Side-chain changes in a nanobody against Endonuclease I

The target was Endonuclease I from a Paracoccaceae bacterium, possibly a single domain of it: MLEYTIEHKYHPDFIKIINNKVIYLEAKGRFWDYPEYSKYIWIRKVLPEECELVFLFSDPYAPMPAAKKRKDGTKRSHAEWAKKNNFRWFSRDNLPDSWKDATD

The starting nanobody, numbered sequentially along its chain, was: QVQLQESGGGLVQAGGSLRLSCAASGSDIKILHLGWYRQAPGKQRELVAVIIGEATALADSVKGRFTISRDNAKNTVYLQMDSLRPEDTAVYYCNAVQMGGYRESYWGQGTQVTVSS

This is the structural model for those sequences.
Amino acid sequence: MLEYTIEHKYHPDFIKIINNKVIYLEAKGRFWDYPEYSKYIWIRKVLPEECELVFLFSDPYAPMPAAKKRKDGTKRSHAEWAKKNNFRWFSRDNLPDSWKDATD
Amino acid sequence: QVQLQESGGGLVQAGGSLRLSCAASGSDIKILHLGWYRQAPGKQRELVAVIIGEATALADSVKGRFTISRDNAKNTVYLQMDSLRPEDTAVYYCNAVQMGGYRESYWGQGTQVTVSS
Repeated sequence: MLEYTIEHKYHPDFIKIINNKVIYLEAKGRFWDYPEYSKYIWIRKVLPEECELVFLFSDPYAPMPAAKKRKDGTKRSHAEWAKKNNFRWFSRDNLPDSWKDATD
Repeated sequence: QVQLQESGGGLVQAGGSLRLSCAASGSDIKILHLGWYRQAPGKQRELVAVIIGEATALADSVKGRFTISRDNAKNTVYLQMDSLRPEDTAVYYCNAVQMGGYRESYWGQGTQVTVSS
């Protein structure tokens, strides 16, 4: 069995302290592929419980990479993926005002 | 095993400045998520500042007055505290979290900061 070593070079785009917690705000357009979006699930696993990774999507309703069409004709969006995986997310339209200083 | 040692606390008049240091051993601080917490008697522990890679954040209560920085050559993280107020009186703790595998959190012993009016 090969021992897997986790790259320690994750740097969030912005961080903010809100209500005594560290918020890692990751600004994202669209995920490129499965390896890219799967890394965020791993990053969350290694974060302290006092920390939360939150996505800032420029297009939250864009389809995930390689998403299959569902019976209703839609494809899973970035927002749906985030919700399914228990990530909070925002867009510029709904980002709380108190968080907007973190995006400087 | 990461070990943290705080220093630089003391008694200072309101409006004054202090610089806290947290020297780390057992790991390169460049790969650690580093922070400063404080706790006043009878109060909950409060997160004051964090540094992760090049990103920093400060609690709203200390923005504009405190700065967090890191010296990789000395394996040390600093909290520069300016324009100190009596409400900044607390024990200040350095915290490090090592990314990877199991999340391991390390704490220093604390250093007292007392701000007199």

All structures and binding changes described here were computed, not measured.

The first mutant changed the binder's isoleucine 31 to phenylalanine, at a CDR1 position with no steady target contact. In silico, this left affinity about the same. Phe31 found no lasting partner either, and although binder Lys63 gained a salt bridge to target Asp101, the starting design remained the current lead.

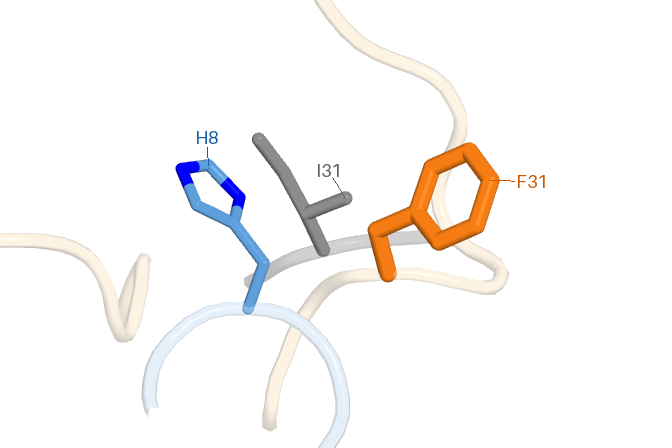
Isoleucine 31 to phenylalanine near target His8, with the old side chain gray, the new one orange and the target blue. The close-ups each come from a single predicted structure, whose polar contacts are dashed; a bond that most other predictions lack is treated as absent in the text.

Next came alanine 59 to lysine in CDR2, where the alanine grazed target Ile17. Introduced into the binder, lysine gave a similar predicted affinity. Its longer chain still only brushed Ile17, and it was dropped.

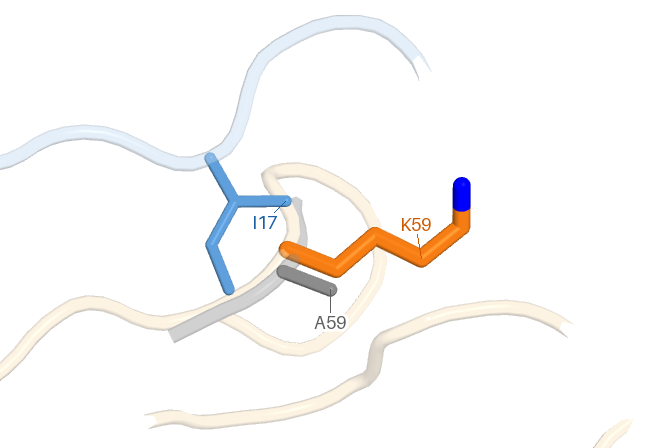
Alanine 59 to lysine beside target Ile17.

Changing histidine 33 to tyrosine replaced a CDR1 residue that hydrogen-bonded to target Tyr24 and rested against it. With tyrosine in the sequence, modelled affinity was about unchanged. The larger ring traded Tyr24 for target Val22, Pro48 and Cys51, while binder Val50 and Ile52 lost touch with target Ile15. Gains and losses probably cancelled, and histidine stayed.

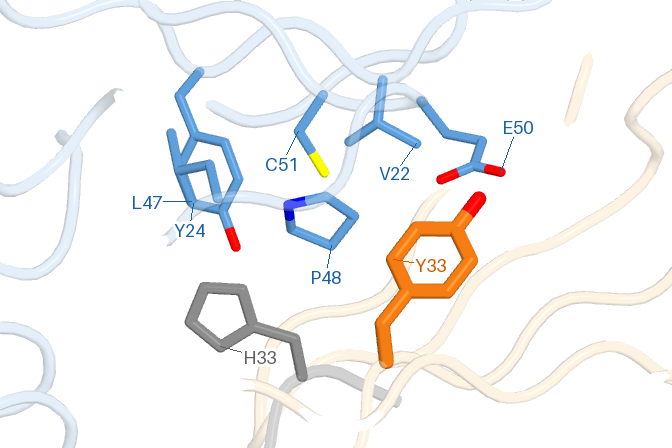
Histidine 33 to tyrosine among target Val22, Tyr24, Pro48 and Cys51.

A double mutant combined alanine 59 to tryptophan with glycine 101 to tryptophan in CDR3. The old residues lightly touched target Ile17 and Val46, respectively. Edited this way, the nanobody was expected to bind about as strongly. Trp101 reached target Trp42 without evident benefit, Trp59 merely skimmed Ile17, and neither was kept.

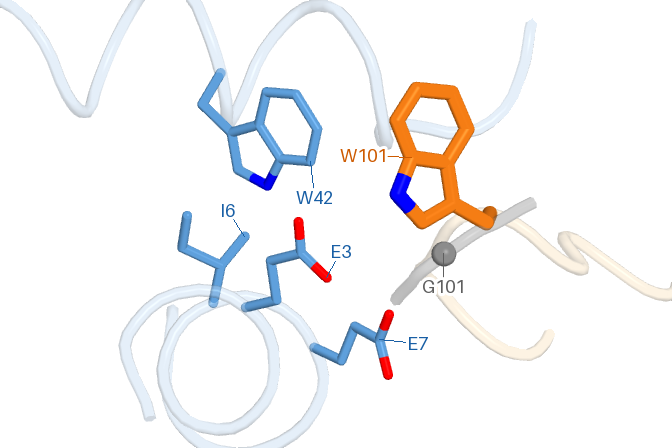
Glycine 101 to tryptophan with target Glu3, Ile6, Glu7 and Trp42.

Histidine 33 to glutamine again replaced the binder's partner for target Tyr24. Here the prediction was that binding improved, and this mutant became the current lead. Gln33 preserved both the hydrogen bond and the packing, while binder Met99 took over from Ile52 against Tyr24 and left target Val46. Unlike tyrosine, the flexible amide may have held Tyr24 while letting its neighbours settle more comfortably.

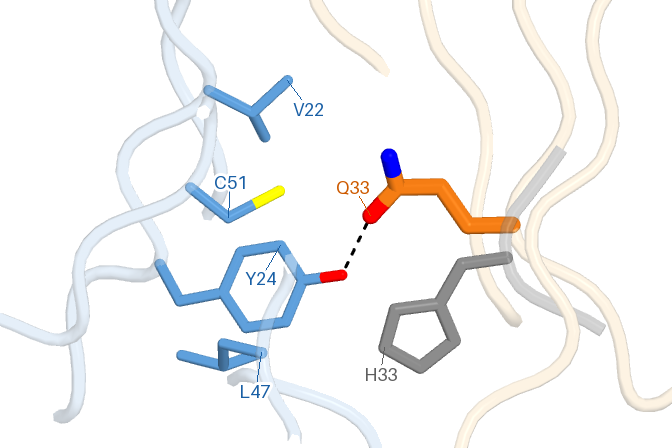
Histidine 33 to glutamine with target Val22, Tyr24, Leu47 and Cys51.

In CDR3, arginine 103 to lysine altered a residue that hydrogen-bonded to the backbone of target Leu47 and lay against Leu47 and Pro48. In silico, affinity hardly moved. Lys103 bonded to the backbone of target Lys45 and touched Val46 instead, apparently an even trade, so arginine stayed.

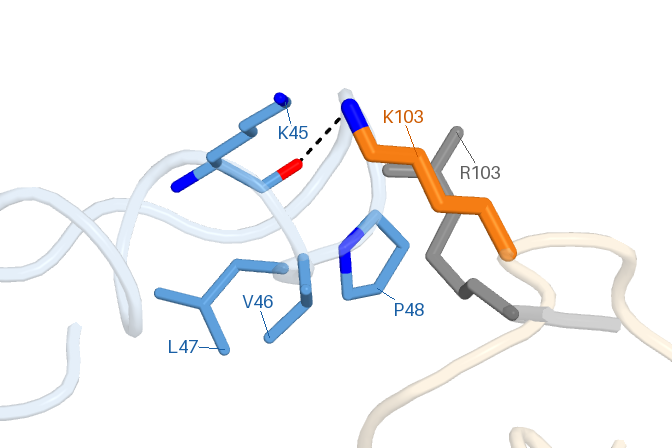
Arginine 103 to lysine along target Lys45, Val46, Leu47 and Pro48.

Threonine 56 to glutamine changed a CDR2 residue at the fringe of target Ile15. Placed in the current lead, it left predicted affinity about level. Glutamine was just as peripheral and was not retained.

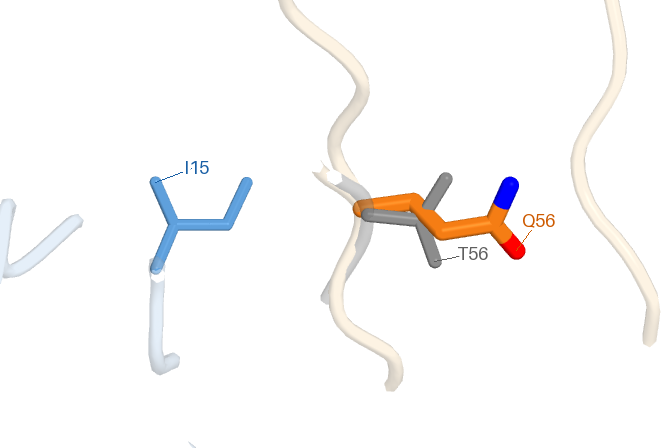
Threonine 56 to glutamine near target Ile15.

The next mutant carried isoleucine 52 to leucine in CDR2, plus glycine 100 to serine and glutamate 104 to alanine in CDR3. Ile52 had rested on target Pro12 and Ile15, while the other two made little or no contact. Once all three were in, computed affinity was essentially unchanged. Leu52 kept Pro12 and exchanged Ile15 for target His11 and Tyr24, but Ser100 and Ala104 had no steady partners. The set was discarded.

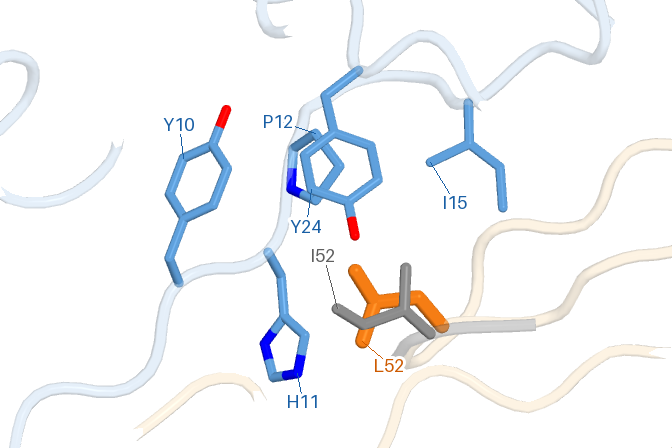
Isoleucine 52 to leucine among target His11, Pro12, Ile15 and Tyr24.

Another combination was alanine 59 to glutamine, glycine 101 to tyrosine and arginine 103 to tryptophan. Of the old residues, only Arg103 was well engaged, at target Leu47 and Pro48. So edited, the binder was predicted to hold on about as tightly. Tyr101 met target Tyr4, Trp103 spread over target Tyr24 and Val46 through Pro48, and Gln59 stayed marginal. Losing the arginine's hydrogen bond and some packing by binder Met99 may have offset those gains. The current lead stood.

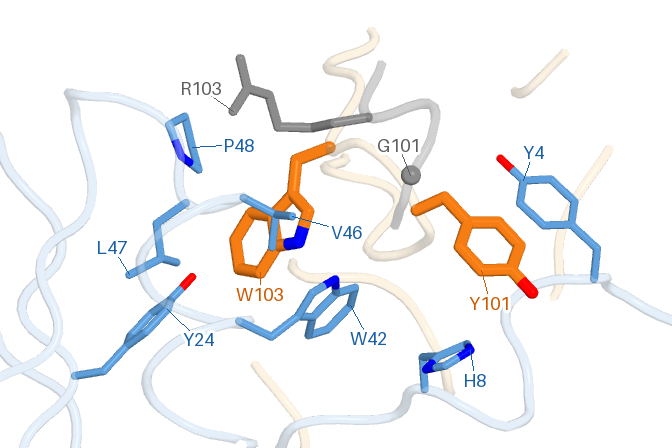
Arginine 103 to tryptophan and glycine 101 to tyrosine with target Tyr4, Tyr24, Val46, Leu47 and Pro48.

Isoleucine 52 to lysine was then paired with methionine 99 to leucine in CDR3. Ile52 had touched target Pro12 and Ile15, and Met99 target Ile6, Tyr24 and Pro48. The modelled consequence was better binding, and both were carried forward. Lys52 kept Pro12 and hydrogen-bonded to target His11 and the backbone of Tyr10. Leu99 settled on target Leu47, whose backbone bond to binder Arg103 disappeared. Lysine's amine offers bonds that isoleucine and leucine cannot make, a plausible source of the gain, but neither change was tested alone.

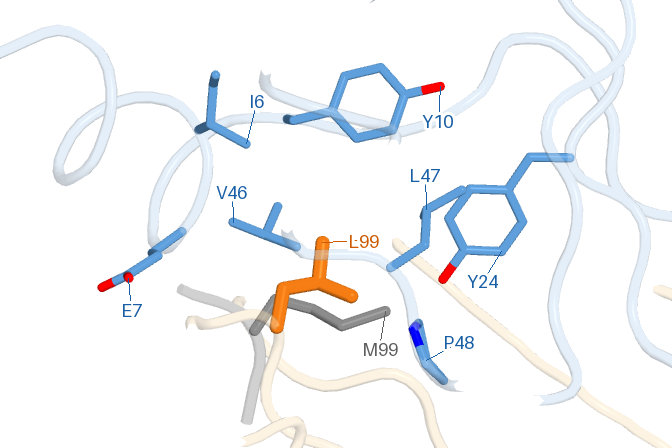
Methionine 99 to leucine among target Ile6, Tyr24, Val46, Leu47 and Pro48.

Arginine 103 to phenylalanine replaced a side chain that now leaned on target Pro48 and Glu49. In silico, affinity stayed roughly where it was. Phe103 made no steady contact, but binder Glu104 picked up those same target residues, perhaps compensating. The change was set aside.

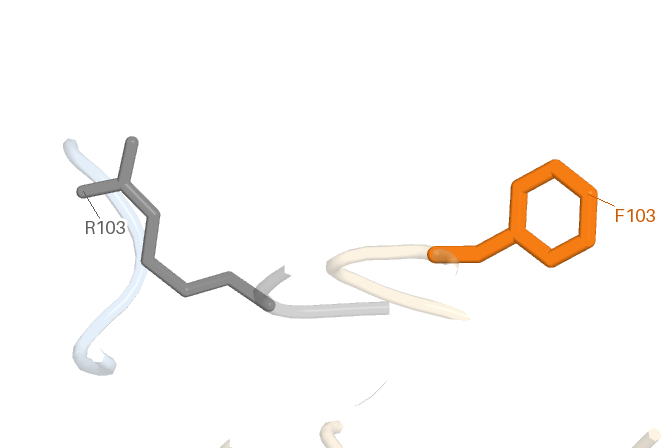
Arginine 103 to phenylalanine, with the old binder laid onto the new pose.

Three CDR3 changes followed together: valine 97 to tyrosine, glycine 101 to proline and arginine 103 to lysine. On the target, Val97 had touched Pro48, Gly101 had grazed Glu7, and Arg103 had met Pro48 and Glu49. Introduced together, they improved predicted affinity and joined the current lead. Tyr97 lay against target Leu47 and Pro48 and hydrogen-bonded to the backbone of Val46 and Leu47. Lys103 bonded to the target backbone at Lys45 and Leu47, and Pro101 sat on target Trp42. This stretch of backbone seemed to suit hydrogen-bond donors, though no single change can take the credit, and Lys103 alone had been neutral earlier.

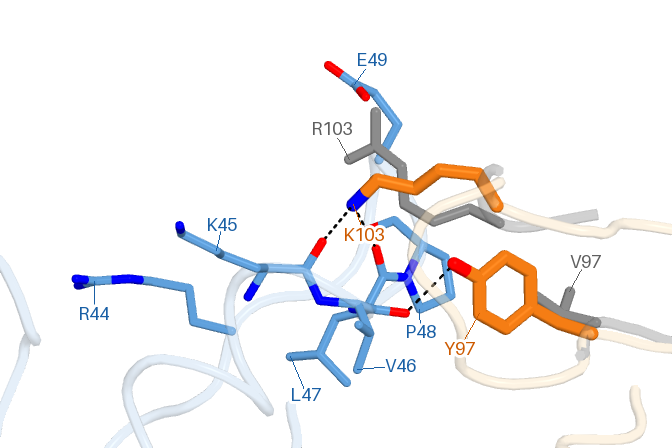
Arginine 103 to lysine and valine 97 to tyrosine along target Arg44 through Glu49.

Leucine 58 to proline altered a CDR2 residue in faint contact with target Ile17 and Asp104. Once proline was in the sequence, computed affinity was higher, and it was kept. Pro58 itself only brushed Ile17, but binder Ala59 replaced Ala57 against that residue, and binder Asp60 formed a salt bridge with target Lys16 while also nearing the like-charged target Asp101. Proline restricts the backbone, so it may have helped by positioning its neighbours.

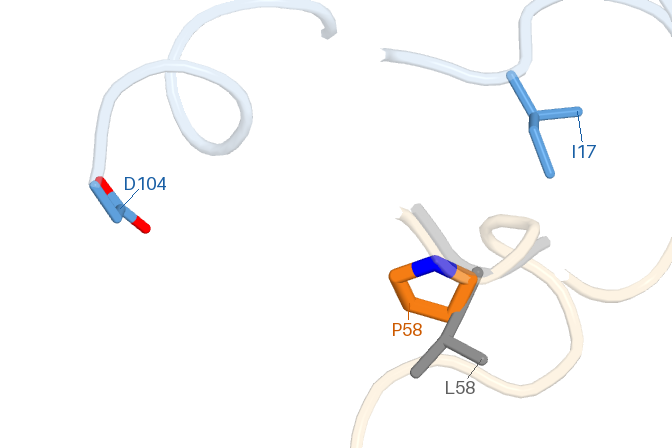
Leucine 58 to proline near target Ile17 and Asp104.

Next door, alanine 57 to tryptophan changed a residue nestled against target Ile15 and Lys16. With this change, the nanobody was predicted to bind far less strongly, so alanine stayed. The complex could not be modelled reliably, leaving no new contacts to interpret. Most likely there was no room for the bulky ring.

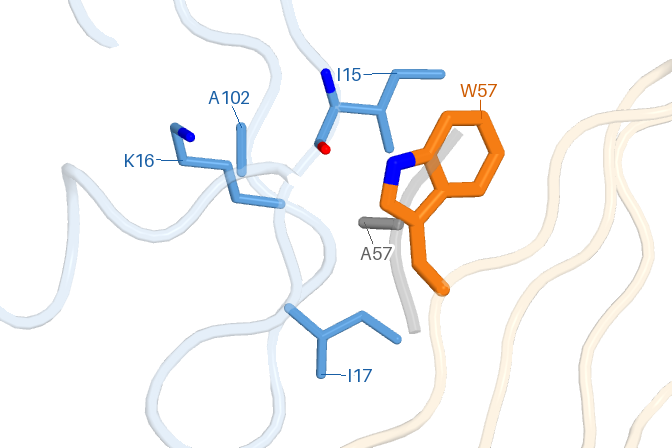
Alanine 57 to tryptophan with target Ile15, Lys16, Ile17 and Ala102.

The next mutant combined isoleucine 31 to valine, alanine 59 to asparagine and glycine 100 to leucine. Ile31 had touched target His8, Ala59 had touched target Ile17, and Gly100 had shared a backbone-to-backbone hydrogen bond with target Val46. For this trio, predicted binding worsened, and none was kept. Val31 and Asn59 retained those partners, but Leu100 gave up the bond and lay against target Glu3 and Tyr4. Binder Tyr97 and Gln98 also lost bonds to the target backbone. The loop may have needed glycine's flexibility, although that change was not isolated.

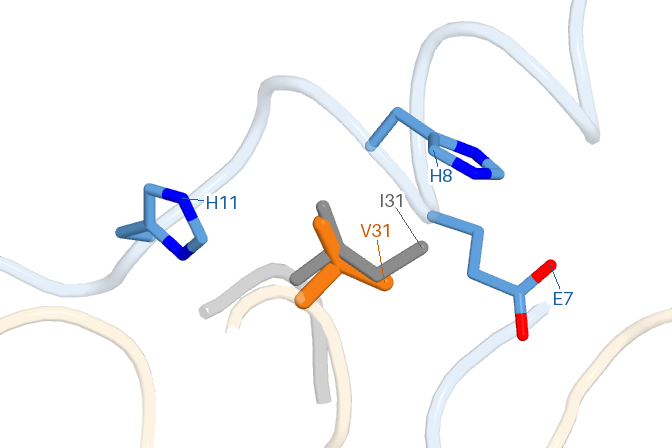
Isoleucine 31 to valine near target Glu7, His8 and His11.

Alanine 55 to tyrosine replaced a CDR2 residue seated on target Phe14 and Ile15. In silico, this lowered affinity sharply, and it was rejected. Tyr55 kept Ile15 but swapped Phe14 for target Asp13, while binder Lys52 lost its packing against target Pro12. The ring probably disturbed a close fit that suited a methyl group.

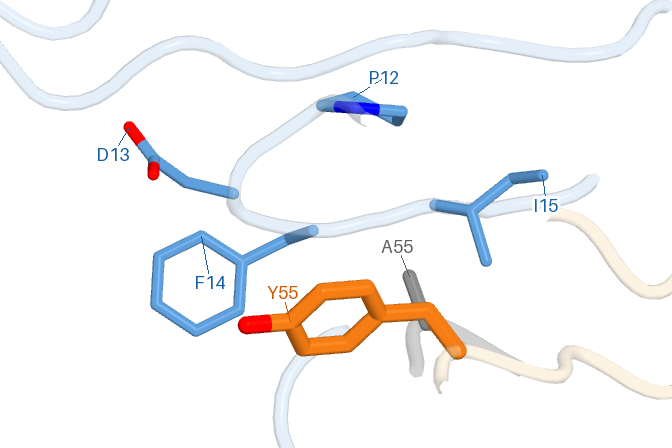
Alanine 55 to tyrosine beside target Pro12, Asp13, Phe14 and Ile15.

In CDR1, lysine 30 to arginine changed a residue that scarcely reached target His11. Introduced into the binder, it conserved predicted affinity. Arginine carried the same charge, made the same glancing contact and was not adopted.

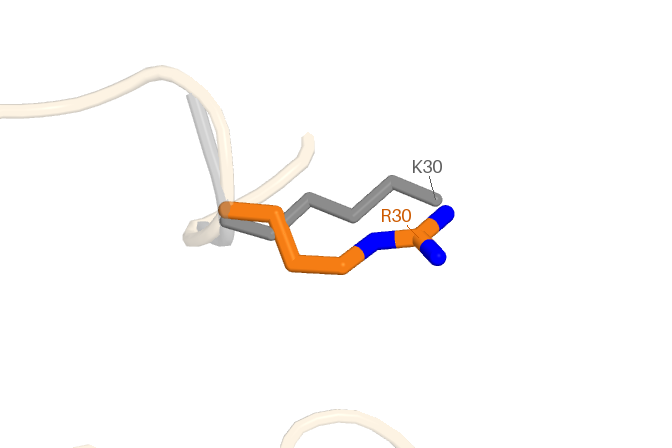
Lysine 30 to arginine, with no target residue close enough to draw.

Leucine 99 to asparagine replaced a side chain now resting on target Glu7 and Val46. With asparagine in place, expected affinity was lower, so leucine stayed. Asn99 made only light contacts, and binder Tyr97 lost its hydrogen bonds to the target backbone. Hydrophobic packing at position 99 may have braced the surrounding loop.

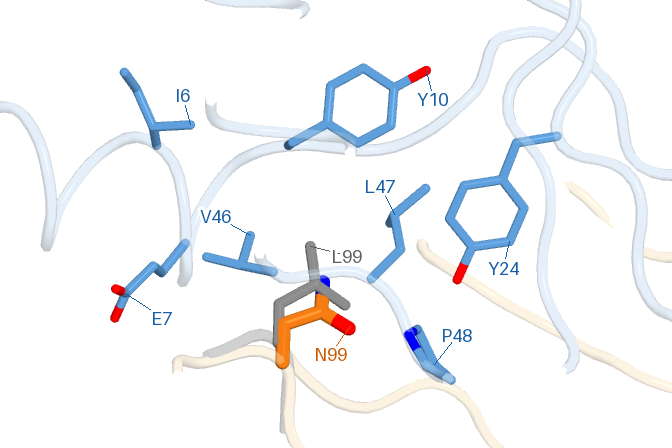
Leucine 99 to asparagine among target Glu7, Val46, Leu47 and Pro48.

The best design overall carried Gln33, Lys52, Pro58, Tyr97, Leu99, Pro101 and Lys103. Its interface was modelled with confidence, and it was predicted to bind far better than the starting nanobody. Its sequence was: QVQLQESGGGLVQAGGSLRLSCAASGSDIKILQLGWYRQAPGKQRELVAVIKGEATAPADSVKGRFTISRDNAKNTVYLQMDSLRPEDTAVYYCNAYQLGPYKESYWGQGTQVTVSS

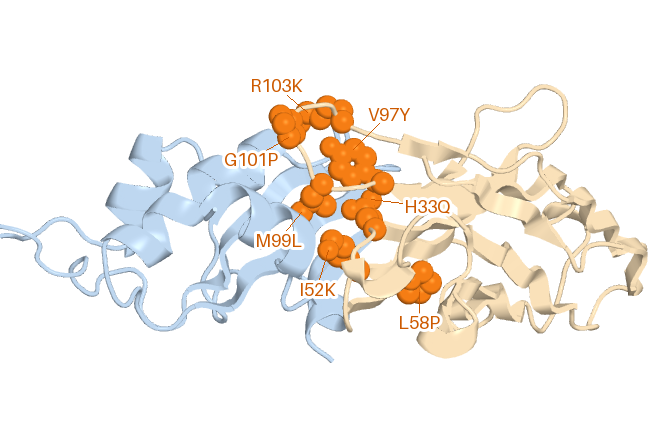
The final complex, with the target pale blue, the binder pale orange and the changed side chains as orange spheres.

Along the target's strand from Phe14 to Ile17, the predictions favored a close fit from compact binder residues: Val50, Ala55, Ala57 and Ala59, with proline at 58. Around these, they favored glutamine at 33 to hold target Tyr24, and a design in which Lys52 bonded to target Tyr10 and His11. Binder Asp60 and Lys63 supplied salt bridges to target Lys16 and Asp101, while the binder's framework backbone at Arg45 and Leu47 bonded to target Asn20.

In CDR3, the favored arrangement offered hydrogen bonds from Tyr97, Gly100 and Lys103 to the target backbone between Lys45 and Leu47, with a hydrophobic residue at 99 and Pro101 against target Trp42. Enlarging peripheral side chains at binder positions 30, 31, 56 and 59 brought no predicted gain. The predictions argued against asparagine at 99, more tentatively against leucine at 100, and most strongly against large aromatic rings at 55 and 57.